Designing a minibinder against UreF

The target is the urease accessory protein UreF from Dinoroseobacter shibae, or possibly one domain of it. Its binding site runs across helices and nearby loops, with a hydrophobic middle bordered by exposed backbone, glutamates and arginines.

Target sequence: MIAARLRLSQWLSPSFPVSGYAYSHGLEQAISTGDIADAEDLLAWLQALLTSGACQADGVLVARAAAGDPLEPLCEAAEALAGSAERWSETRDQGAAFVSTTNALCDTALRPMPYPVAVGARARALGLPVGEVVALYLQAFLGNLISGAVRLIPLGQTEGQQVSQSLHPTISTQARCLATRPLSEIGTGAVRAELAAMAHETQEVRIFRT

Starting binder, 70 residues: SPSFEDMSEEVKEEFIESLGGDHAFKLYNLFKKLIDDGQATPVLLENFQLVREFLQEEYDQFLKEKAARQ

The two are predicted to dock like this:
């Protein structure tokens, strides 16, 4: 199991060459408007994202792919759950870059697919518990957002690590819960968050057309 | 008010364009397929209703704006 954990750690590391866009999810806007002004605000915002937002949808997709569910329905679900064209482009492009690099490392020809599905599909061969795969995915996902927030708010580097550490209990709980969750049981909070993102995008389109 | 579920294909294309994409309809179709496949849990039914309510509210706004442009 050490080799499997080393591979997953490499694939999820900040230096792994996925498309270089791992922030947003509303974070940059929330900082710029003052909704997130310090570490306490950031922690609360990330906990909501983790339990009710994009992290839950991604976590379910990672878990189902790692558990061996058919990938094509998961790819369709990933597009449906993206909430906006911009979010879809991000997860699609990150997934394509991830698949391209891991194909080269593993000497395989996996087709491009959305990032959480791609990570789960690759992790399936590692033989790790699905909950561990989800936990490490979520930690990497949140770590990228925390790194952005450290620069944008700004925060001290130690404050960023304190936020990361404070999320560990929630990451552990969510990973355990999501490891066995089917698409039919995605929580209403995650769906409400995606619909809110869609509403925001639609409002911008309507403004420019008047 | 007219239901978004009864609109013509021509109106649907225009409505999707007004939404900035078809992600809400993809979500609608995902949940409907899961329900039709026999996976209708209480959570799934609630999620499907949330998407239906979103689409209906957006459709009502779309029709209002379309009428104002006439």
């Amino acid at each position: 199991m050490i080799a499997a954990r080393l591979r997953l750690s490499q694939w999820l590391s900040p230096s792994f060459p996925v498309s270089g866009y791992a922030y947003s999810h509303g974070l940059e806007q929330a900082i710029s408007t003052g909704d997130i002004a310090d570490a306490e605000d950031l922690l609360a915002w990330l906990q909501a994202l983790l339990t009710s937002g994009a992290c839950q949808a991604d976590g379910v997709l990672v878990a189902r792919a790692a558990a061996g569910d058919p990938l094509e329905p998961l790819c369709e679900a990933a597009e449906a759950l993206a909430g906006s064209a911009e979010r879809w482009s991000e997860t699609r492009d990150q997934g394509a870059a991830f698949v391209s690099t891991t194909n080269a490392l593993c000497d395989t020809a996996l087709r491009p697919m959305p990032y959480p599905v791609a990570v789960g599909a690759r992790a399936r061969a590692l033989g790790l518990p699905v909950g561990e795969v989800v936990a490490l995915y979520l930690q990497a996902f949140l770590g990228n957002l925390i790194s952005g927030a450290v620069r944008l708010i700004p925060l001290g580097q130690t404050e960023g690590q304190q936020v990361s550490q404070s999320l560990h209990p929630t990451i552990s709980t969510q990973a355990r819960c999501l490891a066995t969750r089917p698409l039919s049981e995605i929580g209403t909070g995650a769906v409400r968050a995606e619909l809110a993102a869609m509403a925001h995008e639609t409002q911008e389109v309507r403004i420019f057309r008047t | 008010s007219p239901s978004f579920e009864d609109m013509s294909e021509e109106v649907k294309e225009e409505f999707i364009e007004s939404l900035g994409g078809d992600h809400a309809f993809k979500l609608y179709n995902l949940f409907k397929k899961l329900i039709d496949d026999g996976q209708a849990t209480p959570v799934l039914l609630e999620n499907f209703q949330l998407v239906r309510e979103f689409l209906q509210e957006e459709y009502d706004q779309f029709l209002k704006e379309k009428a104002a442009r006439q």

All structures and binding changes here are computed, not measured. Residues numbered up to 70 below belong to the binder, and higher numbers to the target. Each step mutates the incumbent, the best design so far, and only improvements carry forward.

Would S18->Y + L44->V + E58->Q help or hurt? S18 grazes the target, L44 rests on S184, and E58 forms a salt bridge with R206. They hurt badly, the model predicts. Y18 lies against R206, V44 stays on S184, and Q58 loses R206. Contacts with the L183 to E185 loop also fall away, so the damage may be spread out.

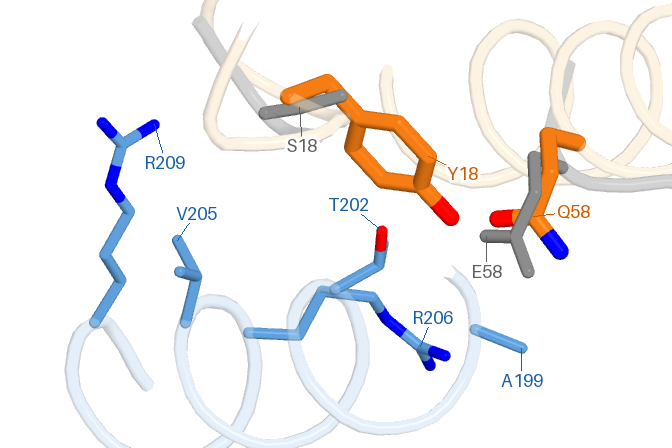
S18->Y and E58->Q near T202, R206 and R209, with old side chains gray, new ones orange and target residues blue. Only one of the repeated predictions is pictured each time, with dashes for its possible hydrogen bonds; the text goes by what most predictions agree on, which may be fewer bonds.

Should V51->I + E58->Q, both in helix 3, go into affinity maturation? V51 touches L195, and E58 pairs with R206. No; predicted binding is probably weaker. I51 shifts to V191, while Q58 hydrogen-bonds to R206 without the salt bridge. Their effects cannot be separated here.

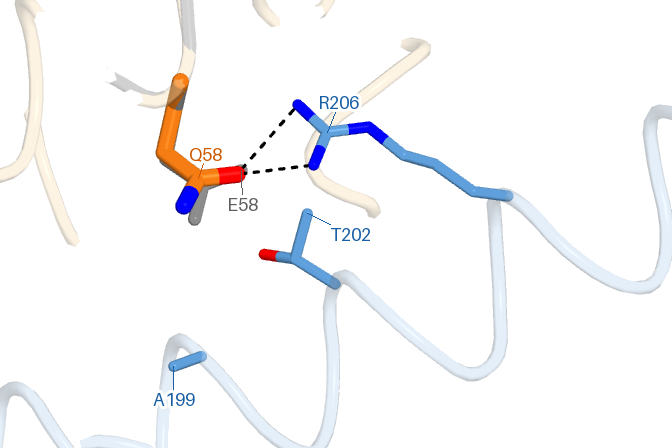
E58->Q beside A199, T202 and R206.

True or false: T41->R + E65->Q loosens binding? Loop residue T41 hydrogen-bonds to the S184 backbone, and E65 pairs with R206. False; predicted binding is roughly equal. R41 gains a salt bridge to E185 as Q65 loses one to R206, perhaps an even trade.

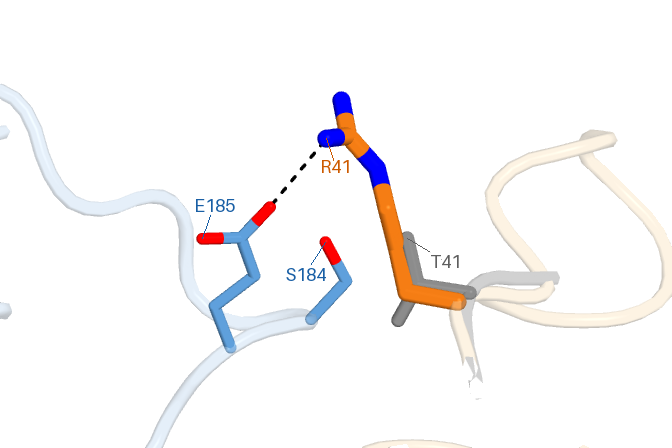
T41->R beside S184 and E185.

Is L27->W + L30->M enhancing, neutral or detrimental? These helix 2 leucines cover A77, A80 and L81. Detrimental, by prediction. M30 keeps its partners and W27 reaches as far as M198, but F31 loses V191 and L34 loses L183. The bulky ring may lift its neighbors away.

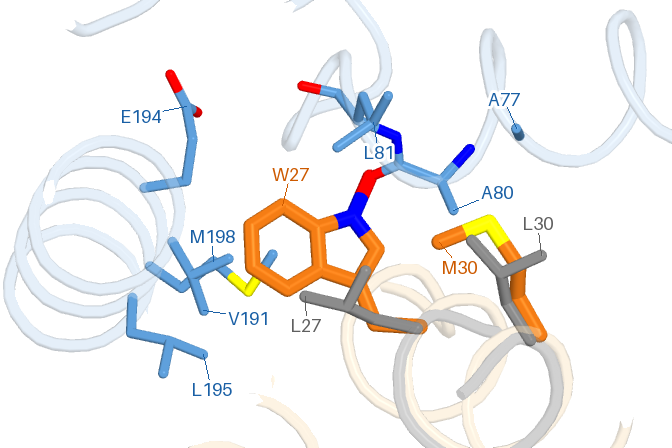
L27->W and L30->M among A77, A80, L81 and M198.

What would you expect from T41->Y + F54->Y + R69->Q? T41 holds the S184 backbone, F54 covers L195, M198 and A199, and R69 sits near the like-charged R209. Little change is predicted. Y54 adds a hydrogen bond to the A199 backbone and Q69 removes the repulsion, but Y41 gives up its hydrogen bond, possibly cancelling those gains.

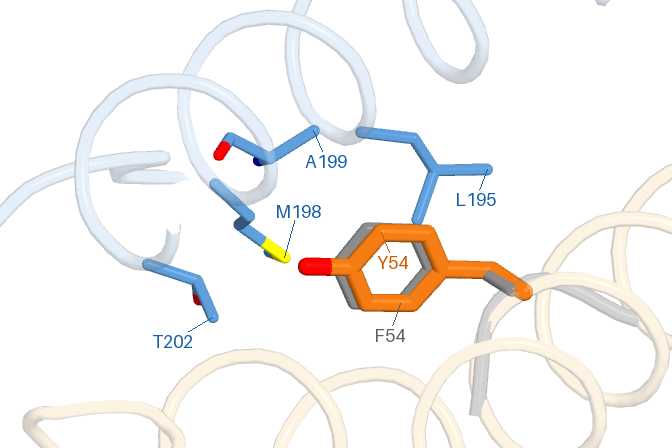
F54->Y against L195, M198 and A199.

Does S18->Y + H23->M compromise binding? S18 in helix 1 skims T202, V205 and R209, while H23 in helix 2 touches E79 and S84. No, modelled binding is about the same. Y18 hydrogen-bonds to R206 and M23 reaches W88 and M198, but L27 leaves A80 and L81, which may offset the benefit.

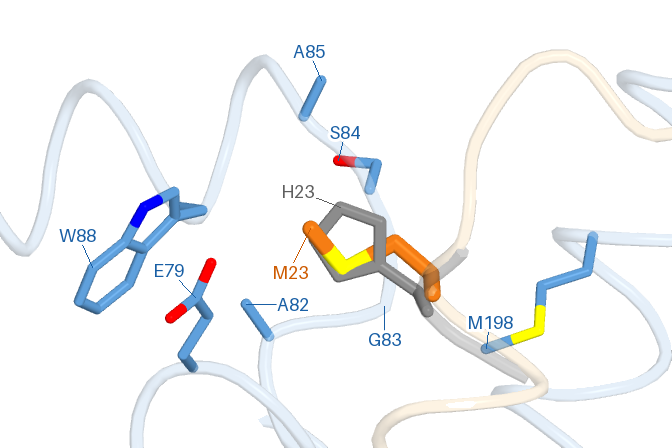
H23->M near E79, S84, W88 and M198.

Would H23->W + L27->S help or hurt? H23 lies against E79 and S84, and L27 against A80 and L81. The prediction is that they hurt. W23 spreads to W88 and M198, while S27 only hydrogen-bonds to the A80 backbone, and K26 loses its salt bridge to E79. Giving up leucine's hydrophobic cover is a plausible cost.

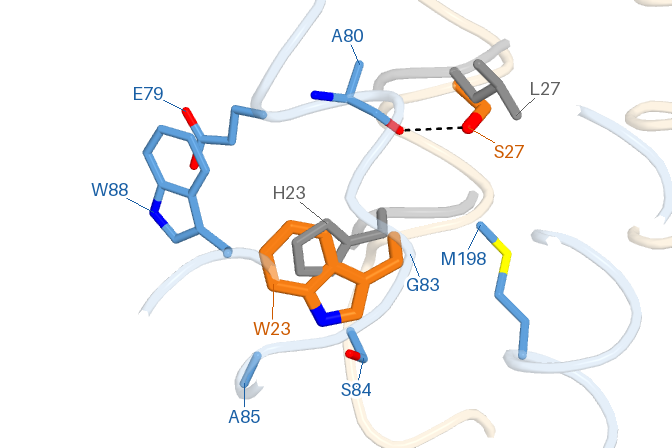
H23->W and L27->S near E79, A80, W88 and M198.

Is Q39->E + V43->A worth taking forward? Loop residue Q39 brushes S184, and V43 in helix 3 leans on E185. No; it weakens computed binding. E39 remains peripheral and A43 still touches E185. An added negative charge near that glutamate could be unfavorable, though the contacts give no clear explanation.

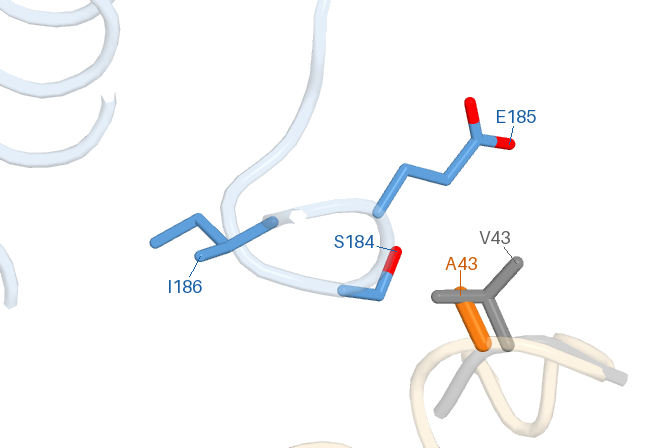
V43->A beside S184, E185 and I186.

True or false: L19->H + F54->I binds less tightly than the incumbent? The L19 backbone hydrogen-bonds to T202, and F54 spans L195, M198 and A199. True, in the model. H19 and its neighbors move to H200, I54 no longer reaches A199, and E58 loses its salt bridge. This end of the binder seems to settle into a poorer position.

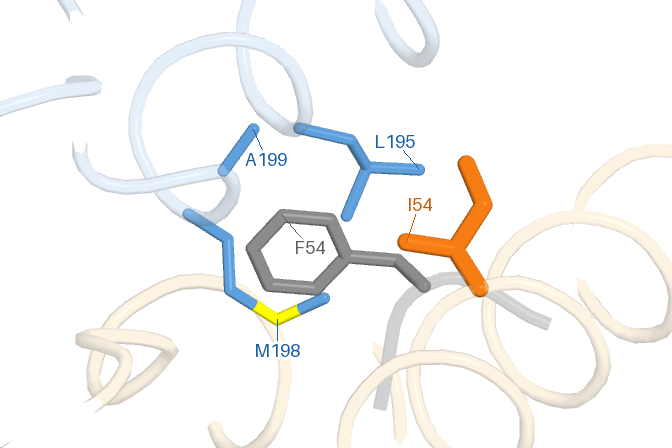
F54->I against L195, M198 and A199.

How would you classify G21->H + E58->Q? G21, in the loop after helix 1, has no lasting contact, and E58 touches T202 and R206. It is predicted to enhance binding and becomes the incumbent. H21 nestles against M198 and hydrogen-bonds to its backbone and to T202, while Q58 hydrogen-bonds to R206. Putting an idle loop position to work is the likely gain, although neither mutation is tested alone.

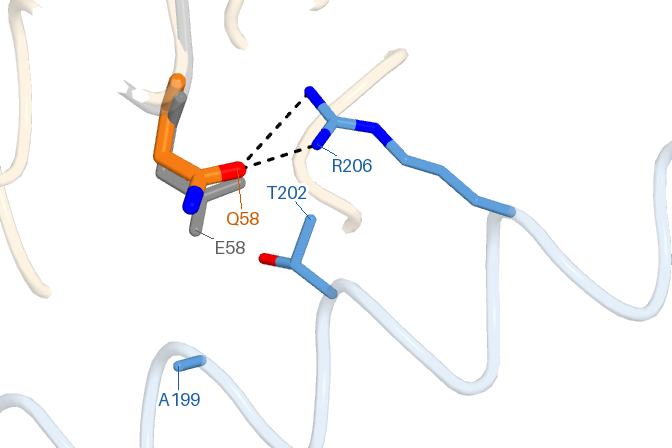
E58->Q with A199, T202 and R206.

What should H23->I + T41->R do to binding? H23 now hydrogen-bonds to E201 and the A85 backbone, and T41 to the S184 backbone. Weaken it, the model says. I23 makes only packing contacts, R41 pairs with E185, and H21 loses both its hydrogen bonds. Since R41 appeared in a neutral step earlier, suspicion falls on the disturbance around positions 21 and 23.

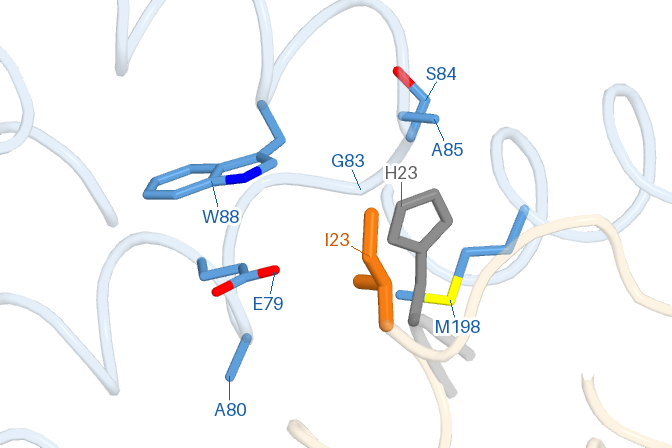
H23->I among A80, S84, A85 and M198.

Is binding compromised by H21->F + Q61->W? H21 engages M198 and T202, and Q61 in helix 3 rests on R206. No, it is predicted to stay about level. W61 keeps R206, and F21 lies against S84, A85, W88 and E201, so new packing may replace the lost hydrogen bonds.

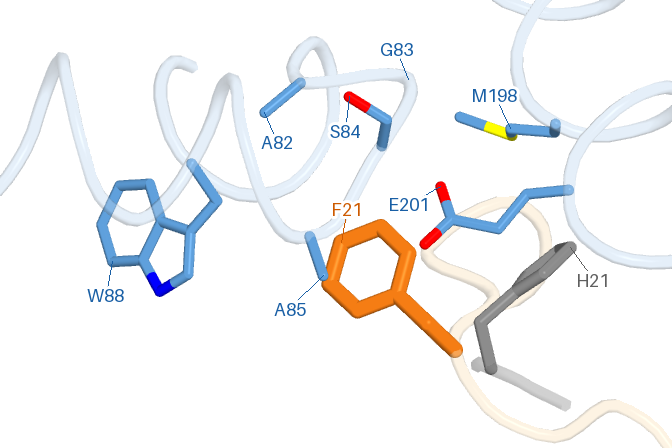
H21->F near S84, W88, M198 and E201.

Would N47->L + F62->D help or hurt? In helix 3, N47 hydrogen-bonds to T188 and the I186 backbone, while F62 hardly reaches R206. They hurt greatly in the prediction. L47 touches T188 and V191 but its side chain cannot hydrogen-bond, and D62 stays marginal. Losing the asparagine's polar anchor is the likelier cause.

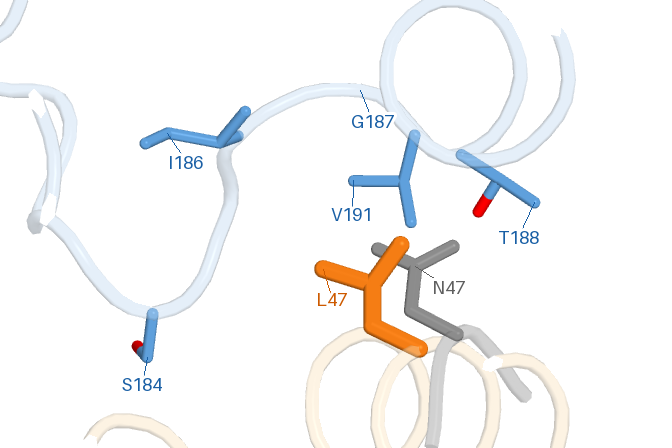
N47->L beside I186, T188 and V191.

Should E17->D + S18->N go into affinity maturation? The E17 backbone hydrogen-bonds to R209, and S18 makes only glancing contacts nearby. Yes; predicted binding improves slightly, and both join the incumbent. D17 keeps the backbone bond, while N18 adds a hydrogen bond to R206 that may explain the gain.

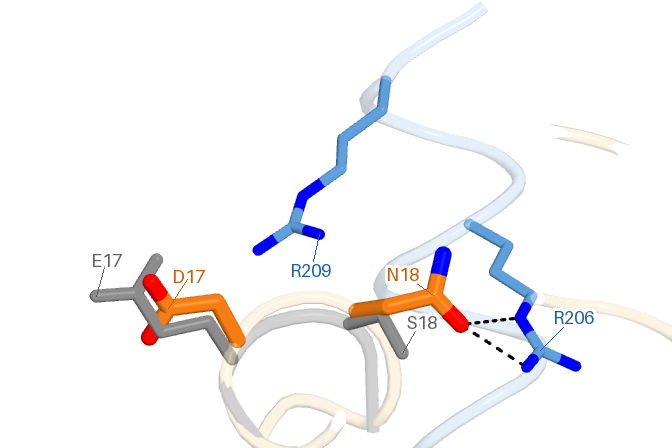
E17->D and S18->N beside R206 and R209.

True or false: N47->K + F62->Y loosens binding? N47 holds the I186 backbone and touches V191, and F62 skims R206. True, and the computed loss is large. K47 bonds to the G187 backbone instead, while Y62 remains at the fringe. A longer, charged donor apparently cannot stand in for the short amide.

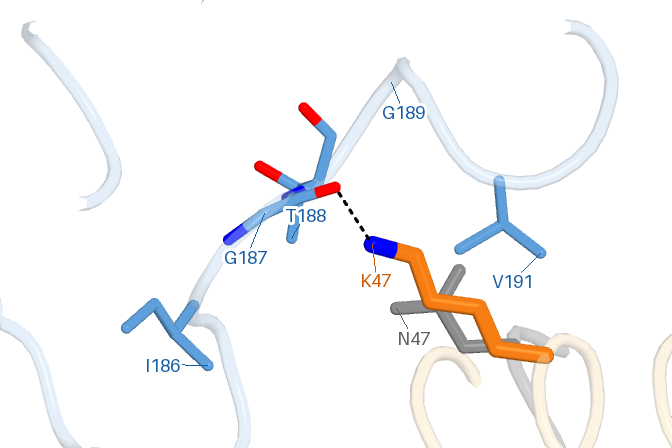
N47->K near I186, G187, T188 and V191.

Is H23->G + D36->E + L44->A enhancing, neutral or detrimental? H23 bonds to A85 and E201, D36 in helix 2 has no stable partner, and L44 touches S184. Slightly enhancing, by prediction, so all three carry forward. G23 makes little contact and E36 nothing lasting, but A44 gains a backbone-to-backbone hydrogen bond with S184, and E46 pairs with R192. Smaller side chains may let the binder sit closer.

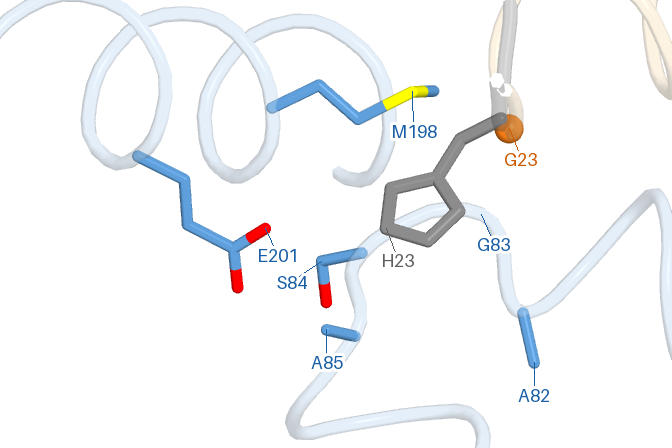
H23->G near G83, A85, M198 and E201.

What would you expect of L19->P + L27->M? The L19 backbone bonds to T202, and L27 covers A80 and L81. Much weaker binding is predicted. P19 loses that bond, N18 loses its bond to R206, and M27 slides from A80 toward L195 and M198. Proline may distort helix 1, though methionine could share the blame.

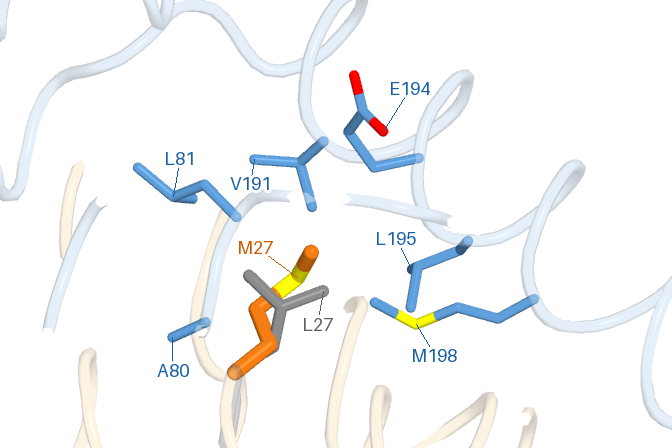
L27->M among A80, L81, L195 and M198.

Does N18->Y + L19->G + V43->N compromise binding? N18 bonds to R206, L19 to T202, and V43 rests on E185. Yes, modelled binding is weaker. Y18 loses its hydrogen bond, while G19 keeps the backbone one. N43 bonds to the S184 and I186 backbone, but T41 lets go of S184, so the new bonds may not cover the losses.

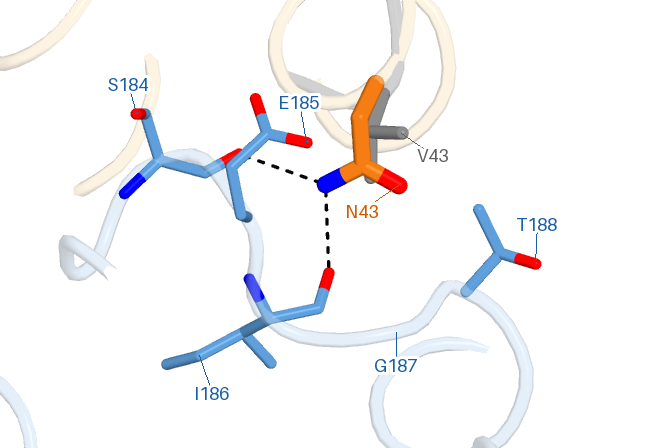
V43->N beside S184, E185 and I186.

The best design carries E17->D + S18->N + G21->H + H23->G + D36->E + L44->A + E58->Q. It is predicted to bind far better than the start, with a confidently modelled interface.

Final binder: SPSFEDMSEEVKEEFIDNLGHDGAFKLYNLFKKLIEDGQATPVALENFQLVREFLQEQYDQFLKEKAARQ

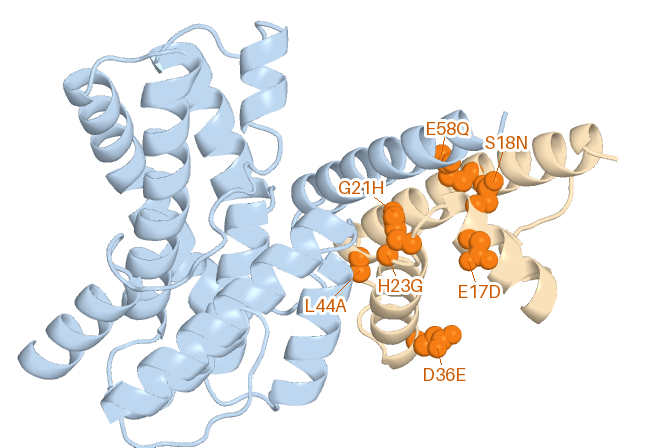
The final complex, with the target pale blue, the binder pale orange and side chains that differ from the start as orange spheres.

What does UreF want from a binder? Mutations came in groups, so lessons about single positions are inferences. The predictions favor a hydrophobic core with L27 and L30 on the target's A77, A80 and L81, F31 on V191, and an aromatic ring at 54 over L195, M198 and A199. Along the target's S184 to I186 loop they favor hydrogen bonds to backbone, especially from asparagine at 47, supported by T41 and a small alanine at 44.

At the other end, the predictions favor a ring at 21 near M198 and E201, the L19 backbone on T202, and amides at 18 and 58 facing R206. Position 23 can be as small as glycine. Salt bridges from K26 to E79, E46 to R192 and E65 to R206 line the rim. The changes to avoid are replacements of N47, L27 or L19: every variant containing one is predicted to bind worse, even when the new side chain touches more of the target.